The target was a cytoplasmic protein from Enterococcus, possibly a single domain of it: MKDKNVFNYFKQMYADKAEYKEQMAELKKLPHDYQVVYKEIQNFLWEFTAGSGMDMLEPMYELLAFFQEGANNQVPILDLVGEDVGEFAENMLHEIQAKTRINELKRKMNERVAKEINKEK

The starting binder was a 118-residue nanobody: QVQLVESGGGLVQPGGSLRLSCAASGFTFGDDLLIWVRQAPGKGPEWIAYIKGSEIKFRDDSTKGRFTISRDNAKNTLYLQMTSLKPEDTALYYCARYRPRGGPKAYRGPGTQVTVSS

Structure prediction before any mutation:
């Protein structure tokens, strides 16, 4: 049941069901411990980002690529992310929140500038 | 721009020594996982040793007694000192960096060839 709620959330983030299925197929190629840690990070981030408008797509692509490189070189997952997986996930959340805030401020600046320039027309 | 560039490879006789360097630019070391990897012809990549902070780890005993990993933060350079080289050590050697913070990302250099032959 919990996995189905997370599945539906991330499925809604992807514009194409085939794209989501392809990503999950790539995840399933990784060692089991890699898969467990990936899903735990997904669950953690979902608790803070579901319904928030935060863009989780790029961060989750980046995480998958990071894990694929580690697995390709046979790095143990806890050496890759650290013994405190929760701290690793929290750092990801903070970066997503910071990027979201920066993009919002940039958009508002561009809107104000465009509005002022159009007034002079 | 983040770059990793290896050097120090070459042709060496069995029993010989080489020191590989991995010069980093565009970032400073830190808590990142810094790793030496090798790939022999027709085989998959095989990590050899890494540094994470002050922790050093070797994949197996076959290299632990012959290879030494170190770094020089002032020169922003990672080293692999190899001694008692064997034909089995023939491979492309490259360094990789796993950055866990600021968006997880892995980087690797193009590698330097080590050939151990009579």
């Amino acid at each position: 049941m919990k996995d189905k709620n997370v599945f539906n959330y991330f499925k809604q983030m992807y514009a194409d069901k085939a794209e989501y299925k392809e990503q999950m197929a790539e995840l399933k190629k990784l060692p089991h411990d890699y898969q467990v840690v990936y899903k735990e990070i997904q669950n953690f981030l979902w608790e803070f980002t579901a319904g928030s408008g935060m863009d989780m797509l790029e961060p989750m692509y980046e995480l998958l690529a990071f894990f694929q490189e580690g697995a390709n070189n046979q790095v143990p997952i806890l050496d890759l992310v650290g013994e405190d997986v929760g701290e690793f996930a929290e750092n990801m959340l903070h970066e997503i929140q910071a990027k979201t805030r920066i993009n919002e401020l940039k958009r508002k600046m561009n809107e104000r500038v465009a509005k002022e320039i159009n007034k002079e027309k | 721009q983040v770059q990793l560039v290896e050097s120090g490879g070459g042709l060496v006789q069995p029993g010989g020594s080489l020191r590989l360097s991995c010069a980093a630019s565009g970032f400073t070391f830190g808590d990142d996982l810094l790793i030496w990897v090798r790939q022999a012809p027709g085989k998959g990549p095989e990590w050899i040793a890494y540094i994470k902070g002050s922790e050093i780890k070797f994949r197996d005993d076959s290299t632990k007694g012959r290879f030494t990993i170190s770094r020089d933060n002032a020169k922003n350079t990672l080293y692999l000192q190899m001694t008692s080289l064997k034909p089995e050590d023939t491979a492309l050697y490259y360094c990789a960096r796993y950055r866990p913070r600021g968006g997880p990302k892995a980087y690797r250099g193009p590698g330097t060839q080590v050939t151990v032959s009579s």

The site was largely helical. On the target, Phe66, Leu80, Phe88 and Met92 offered hydrophobic surface among the acidic Glu62, Glu69, Asp79, Glu87 and Glu95. The nanobody's CDR3 covered the hydrophobic residues, CDR1 touched Leu80, CDR2 met Asp79, and the framework hydrogen-bonded to Asn73 and Gln74. Numbering is sequential along each chain and follows no antibody scheme. All structures and binding effects here were computed, not measured.

The first candidate carried Arg101Ser and Pro104Tyr in CDR3, and the model indicated greatly impaired binding relative to the starting design, the initial baseline. Arg101 had formed a salt bridge with target Glu87, and Pro104 had rested against target Phe66, Phe88 and Met92. The variant could not be placed reliably. Either the lost charge or the bulky tyrosine could have been responsible.

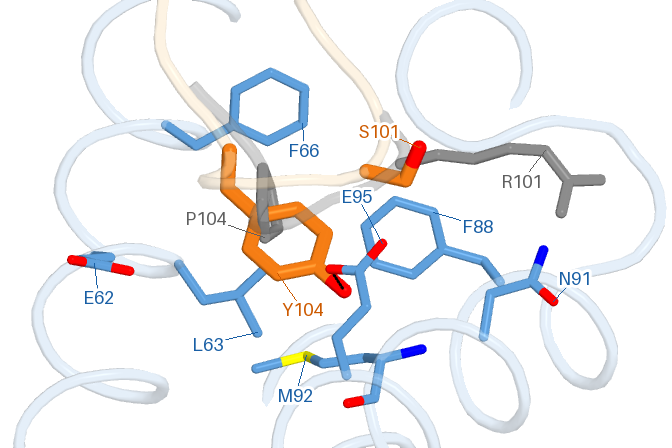
Arg101Ser and Pro104Tyr, with old side chains in gray, new ones in orange, and target residues including Phe66, Phe88 and Met92 in blue. Only one of the repeated predictions is pictured each time, with dashes for its possible hydrogen bonds; the text counts only contacts that most of the models share.

Tyr50Arg in CDR2, together with Pro104Asn, was likely a major setback. Tyr50 had both packed against target Asp79 and hydrogen-bonded to it. Arginine might suit that acid but lacks the ring, while asparagine put a polar amide where proline had met hydrophobic surface. No dependable complex emerged to distinguish these explanations.

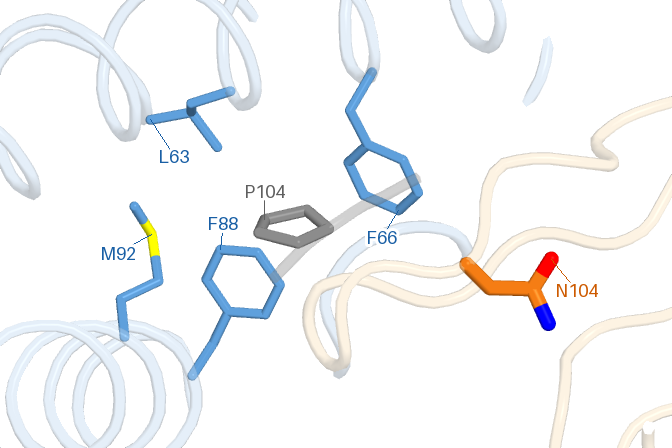
Pro104Asn laid onto the baseline pose, with target Leu63, Phe66, Phe88 and Met92.

The binder with Lys52Arg in CDR2 and Tyr98Phe in CDR3 was expected to bind more avidly than the baseline. Arg52 kept lysine's hydrogen bond to the backbone of target Asp79. Phe98 still lay against target Phe66, Glu69, Gly70 and Leu80, but gave up contact with Val75 and hydrogen bonds to Glu69 and Asn73.

Elsewhere, binder Lys57 gained packing against target Asp79, as did binder Pro104 against target Leu63, while the backbone of binder Gly102 and Gly103 released target Glu95. The ring at position 98 may have mattered more than its hydroxyl, although neither replacement was tested alone. Both entered the baseline.

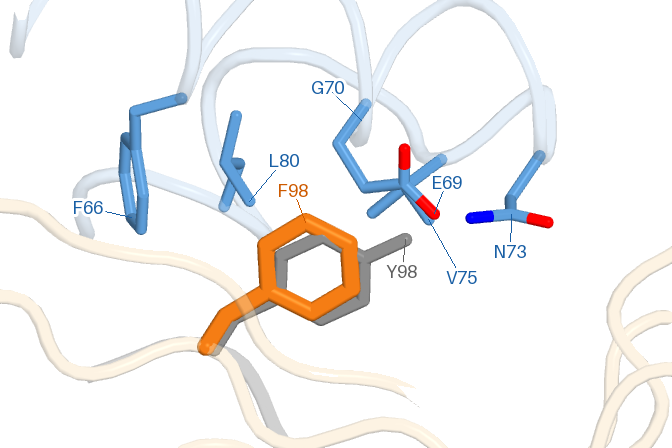
Tyr98Phe among target Phe66, Glu69, Gly70, Asn73, Val75 and Leu80.

In silico, the affinity of the Arg99Lys and Arg101Gly variant declined sharply. Binder residue 99, previously just grazing target Phe66, gained a salt bridge with target Glu95. However, glycine surrendered Arg101's bridge to target Glu87 and its packing against Asn91. The binder shifted, and Pro104 lost its hold on target Phe88 and Met92, as did Trp47 its packing against target Gln74. The new charge pair apparently could not compensate.

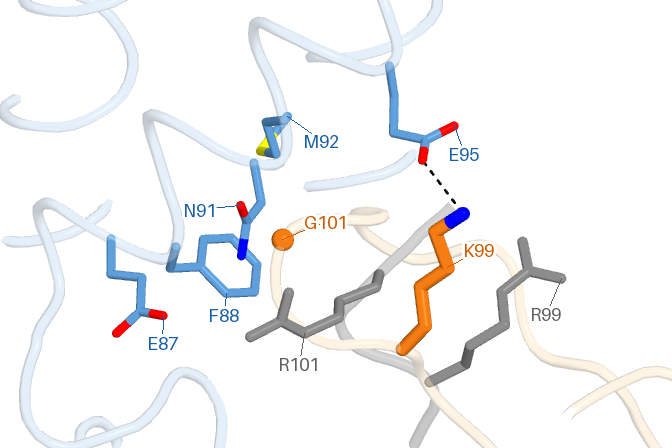
Arg99Lys and Arg101Gly with target Glu87, Phe88, Asn91, Met92 and Glu95.

For Lys57Asn in CDR2 with Arg101Ser, the model output was severely impaired binding. Each replacement removed a positive charge that had been paired with a target acid, Asp79 for Lys57 and Glu87 for Arg101. Short neutral side chains probably suited these acidic spots poorly, though the new contacts could not be established.

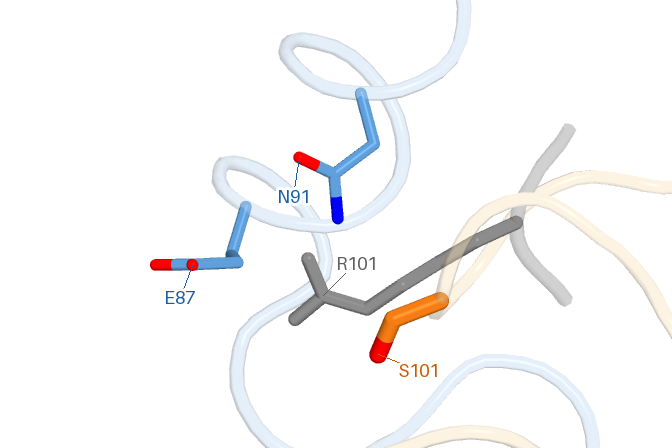
Arg101Ser beside target Glu87 and Asn91.

Lys105Val alone was likely a large step backward. This CDR3 lysine had only brushed target Phe66, so its contacts did not explain why the variant lacked a credible binding geometry. Lost positive charge, or a β-branched residue reshaping the loop, remained possible causes.

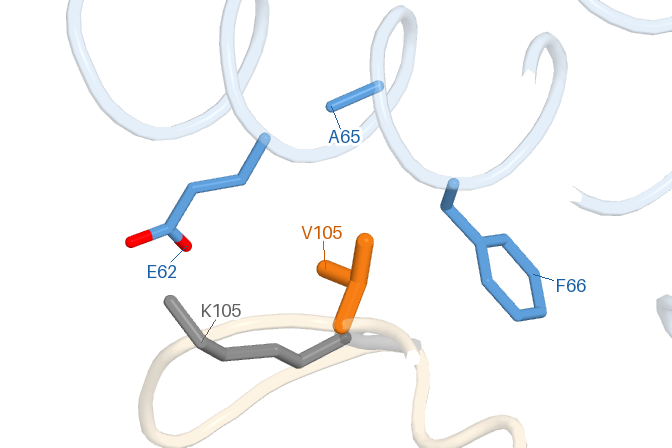
Lys105Val near target Glu62, Ala65 and Phe66.

With Pro104Phe, the binder was predicted to bind less avidly than the baseline. Phenylalanine touched the same target residues as proline: Leu63, Phe66, Phe88 and Met92. Binder Gly102 regained its backbone bond to target Glu95, while Arg101 came away from target Asn91. The larger hydrophobic group thus found no new partners and may have fitted the surface less well.

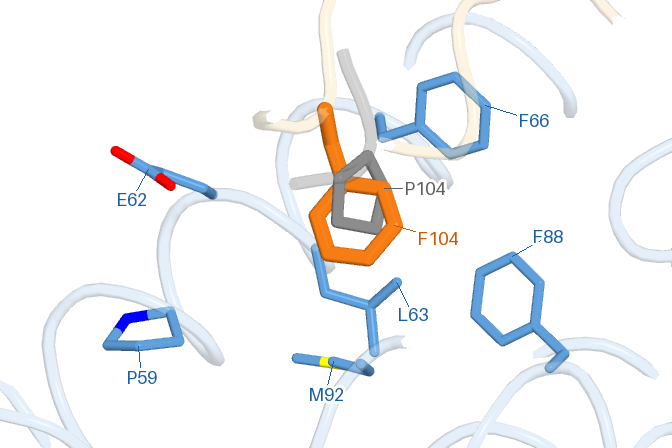
Pro104Phe with target residues including Leu63, Phe66, Phe88 and Met92.

Computed affinity also declined with Gly103Asp in CDR3. The glycine had made only glancing contact with target Glu62 and Glu95. Aspartate formed a salt bridge with the target's own Lys99 but sat close to target Glu62. Repulsion between the acids, or the loss of glycine's flexibility, plausibly outweighed the bridge.

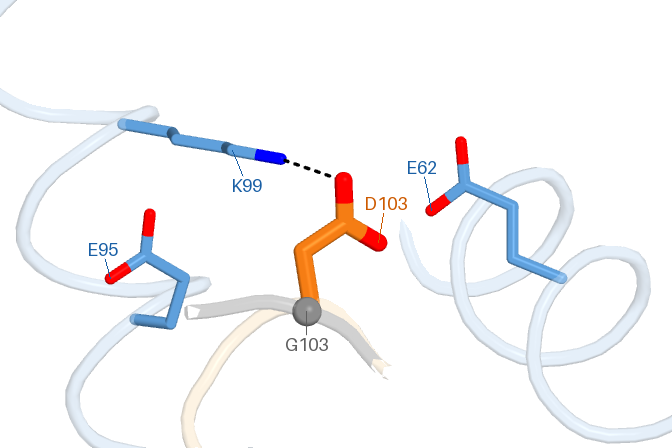
Gly103Asp with target Glu62, Glu95 and Lys99.

Modelling of Phe98Tyr with Arg99Pro indicated impaired binding. The restored hydroxyl bonded to target Asn73 again, and Pro99 scarcely reached the target. Binder Pro100 and Pro104, however, both lost packing against target Phe88, and Trp47 lost it against target Gln74. The added proline may have constrained CDR3 unfavorably, but its effect was not isolated.

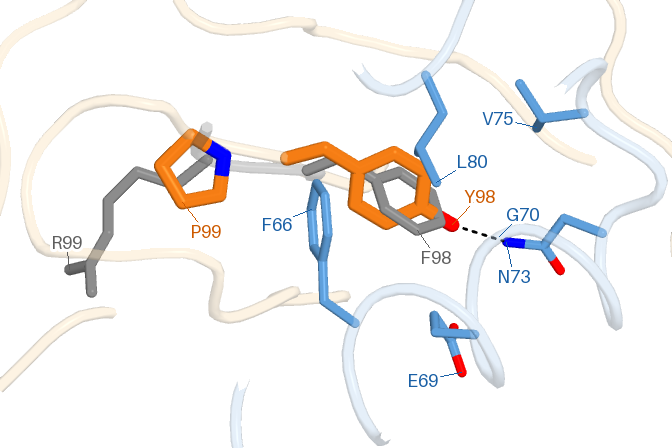
Phe98Tyr and Arg99Pro with target residues including Phe66, Glu69, Asn73 and Leu80.

Lys57Arg was likely a wash and was not carried forward. Arginine preserved the salt bridge with target Asp79, although packing against that residue lapsed, as did the contact between binder Pro104 and target Leu63. Either positive side chain seemed adequate here.

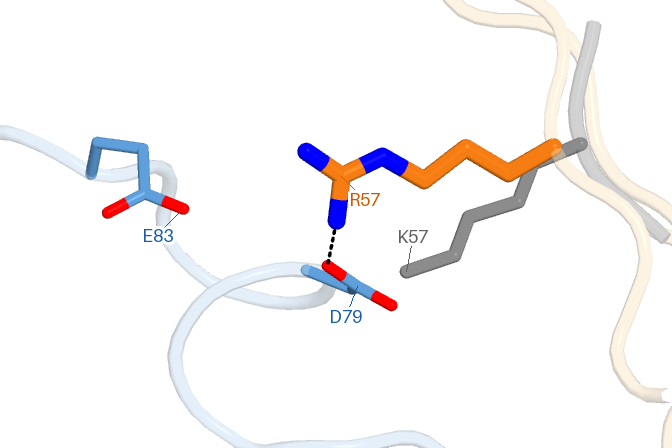
Lys57Arg near target Asp79 and Glu83.

The candidate with Leu33Val and Ile35Asn in CDR1 was expected to bind far less avidly than the baseline. Leu33 had leaned on target Leu80, whereas Ile35 had hardly met target Val75. No trustworthy placement was found. Valine may have been too short, or the polar asparagine may have disturbed the nanobody's own packing.

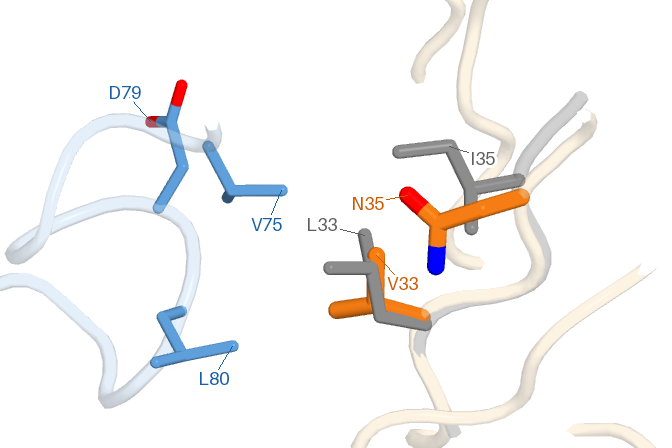
Leu33Val and Ile35Asn with target Val75, Asp79 and Leu80.

In silico, affinity fell steeply with Phe98Tyr and Ala106Leu. Both CDR3 positions had contacted target Glu69, and the variant's arrangement on the target was uncertain. Since Tyr98 had been compatible with a defined complex before, crowding by leucine in place of the small alanine was the more plausible cause, though unproven.

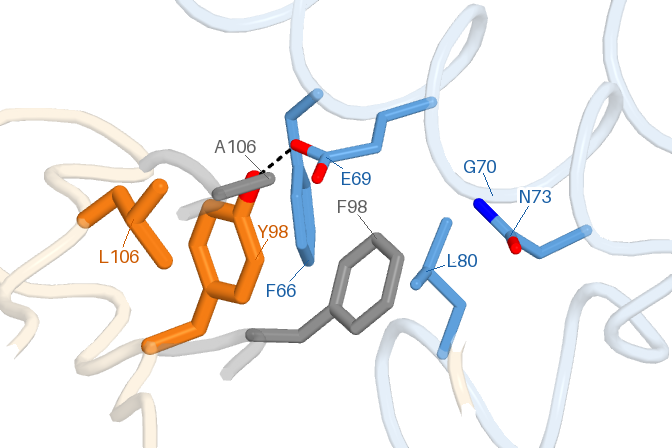
Phe98Tyr and Ala106Leu with target Phe66, Glu69, Gly70, Asn73 and Leu80.

The model output for Phe98Pro was greatly impaired binding. The aromatic ring had spanned target Phe66, Glu69, Gly70 and Leu80, and without it no convincing complex was obtained. Proline cannot cover that area and also restricts the backbone, so both packing and loop shape may have suffered.

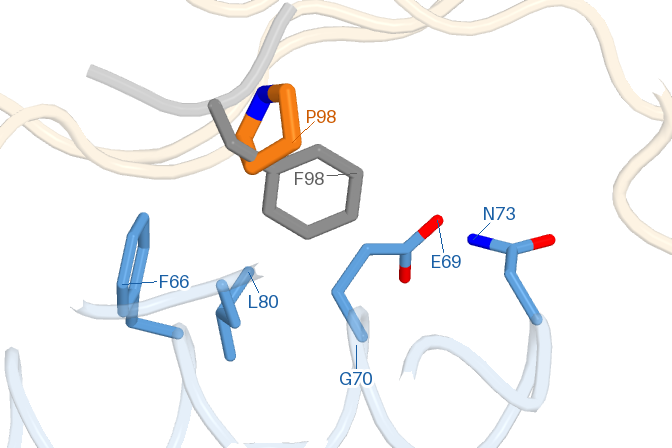
Phe98Pro laid onto the baseline pose, with target Phe66, Glu69, Gly70, Asn73 and Leu80.

Arg52Ile with Pro104Val was likely a severe setback. Isoleucine's side chain could not supply Arg52's hydrogen bond to the backbone of target Asp79. Valine kept position 104 hydrophobic but changed the shape that had fitted target Leu63, Phe66, Phe88 and Met92. The variant's contacts stayed unresolved, as did each replacement's share of the loss.

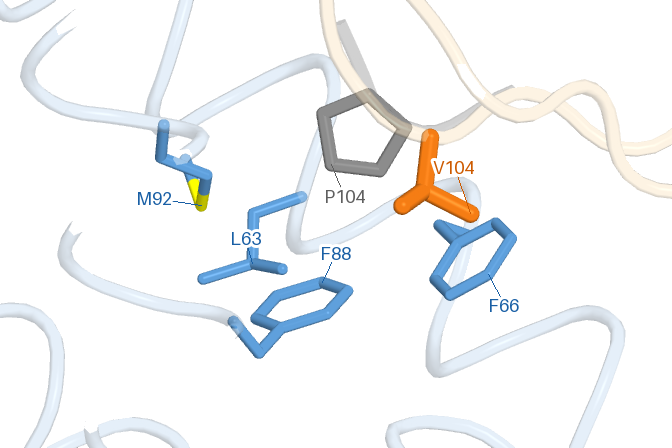
Pro104Val laid onto the baseline pose, with target Leu63, Phe66, Phe88 and Met92.

The binder with Gly102Asn and Pro104Arg was predicted to bind more avidly than the baseline. Arg104 lost contact with target Leu63 but still covered Phe66, Phe88 and Met92, and it added a salt bridge with Glu95. The backbone of binder Asn102 and Gly103 also bonded to that glutamate, while Trp47 and Arg101 lost packing against target Gln74 and Asn91, respectively.

Arginine's long aliphatic stem and charged tip plausibly suited a hydrophobic patch with an acidic rim, although Asn102 may also have contributed. Both replacements were carried forward.

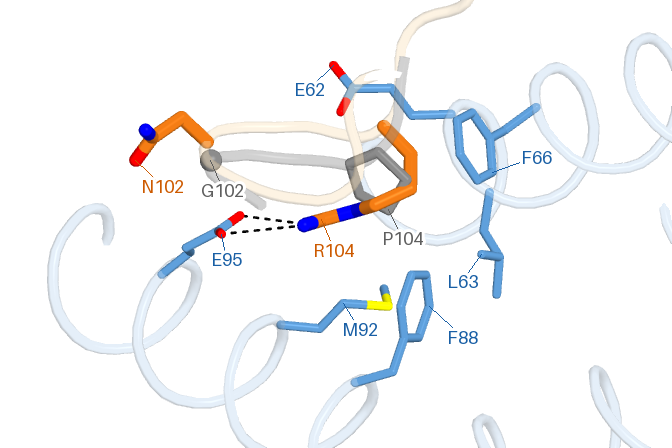
Gly102Asn and Pro104Arg with target residues including Glu62, Phe66, Phe88, Met92 and Glu95.

With Arg59Thr and Asn102Asp, computed affinity dropped far below the new baseline. Arg59 in CDR2 had hydrogen-bonded to target Gln74, which threonine was probably too short to reach. Aspartate introduced a negative charge where the binder's backbone had met target Glu95. Either could explain why no reliable pose was found.

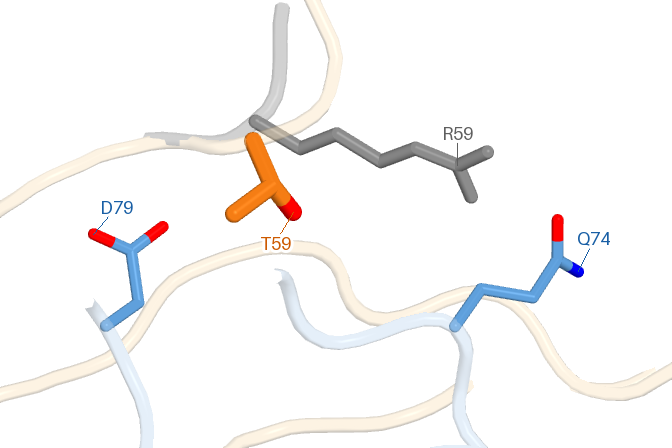
Arg59Thr laid onto the baseline pose, with target Gln74 and Asp79.

For Pro100Leu in CDR3, the model indicated improved binding. Proline had lain against target Phe88, whereas leucine settled on target Phe66, and binder Arg101 recovered its contact with target Asn91. Better hydrophobic fit or a freer backbone may have produced the gain. The replacement was retained.

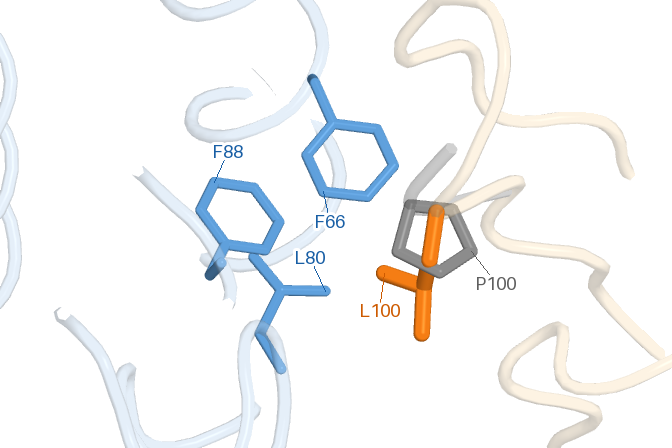
Pro100Leu with target Phe66, Leu80 and Phe88.

The best design combined Lys52Arg, Tyr98Phe, Pro100Leu, Gly102Asn and Pro104Arg. Its interface was modelled with confidence, and it was predicted to bind far better than the starting nanobody.

Its sequence was: QVQLVESGGGLVQPGGSLRLSCAASGFTFGDDLLIWVRQAPGKGPEWIAYIRGSEIKFRDDSTKGRFTISRDNAKNTLYLQMTSLKPEDTALYYCARFRLRNGRKAYRGPGTQVTVSS

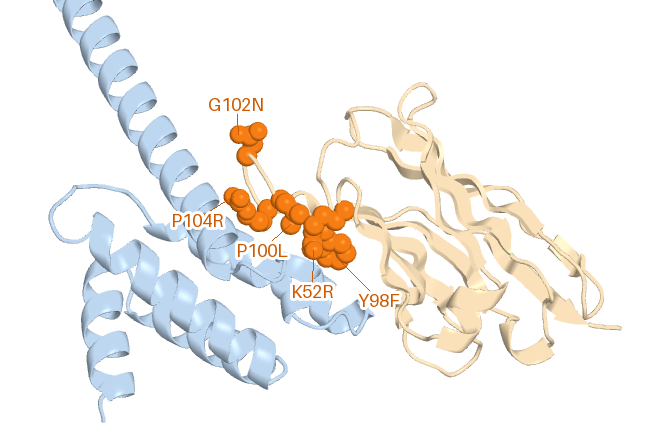
The final complex, with the target in pale blue, the binder in pale orange, and side chains that differ from the start as orange spheres.

Overall, the predictions favored a CDR3 that covered the hydrophobic surface around target Phe66 and offered positive charge or backbone hydrogen bonds to the surrounding acids. In the binder, this meant phenylalanine at 98, leucine at 100 and arginine at 104, with the backbone of Asn102 and Gly103 engaging target Glu95. Arg101, Lys105 and a small residue at 106 appeared worth keeping, although Arg101 ended against target Asn91 without its earlier salt bridge.

Outside CDR3, the favored binder placed Leu33 on target Leu80 and surrounded target Asp79 with Tyr50, a hydrogen-bond donor at 52 and either lysine or arginine at 57. Framework Val37, Pro45, Trp47 and Tyr94 held the target stretch from Asn73 to Pro76. The predictions disfavored proline at 98, aspartate at 103, phenylalanine at 104 and valine at 105. Less certainly, because the evidence came from paired replacements, they also argued against an acid at 102 and against removing the positive side chains at 52, 57, 59 and 101.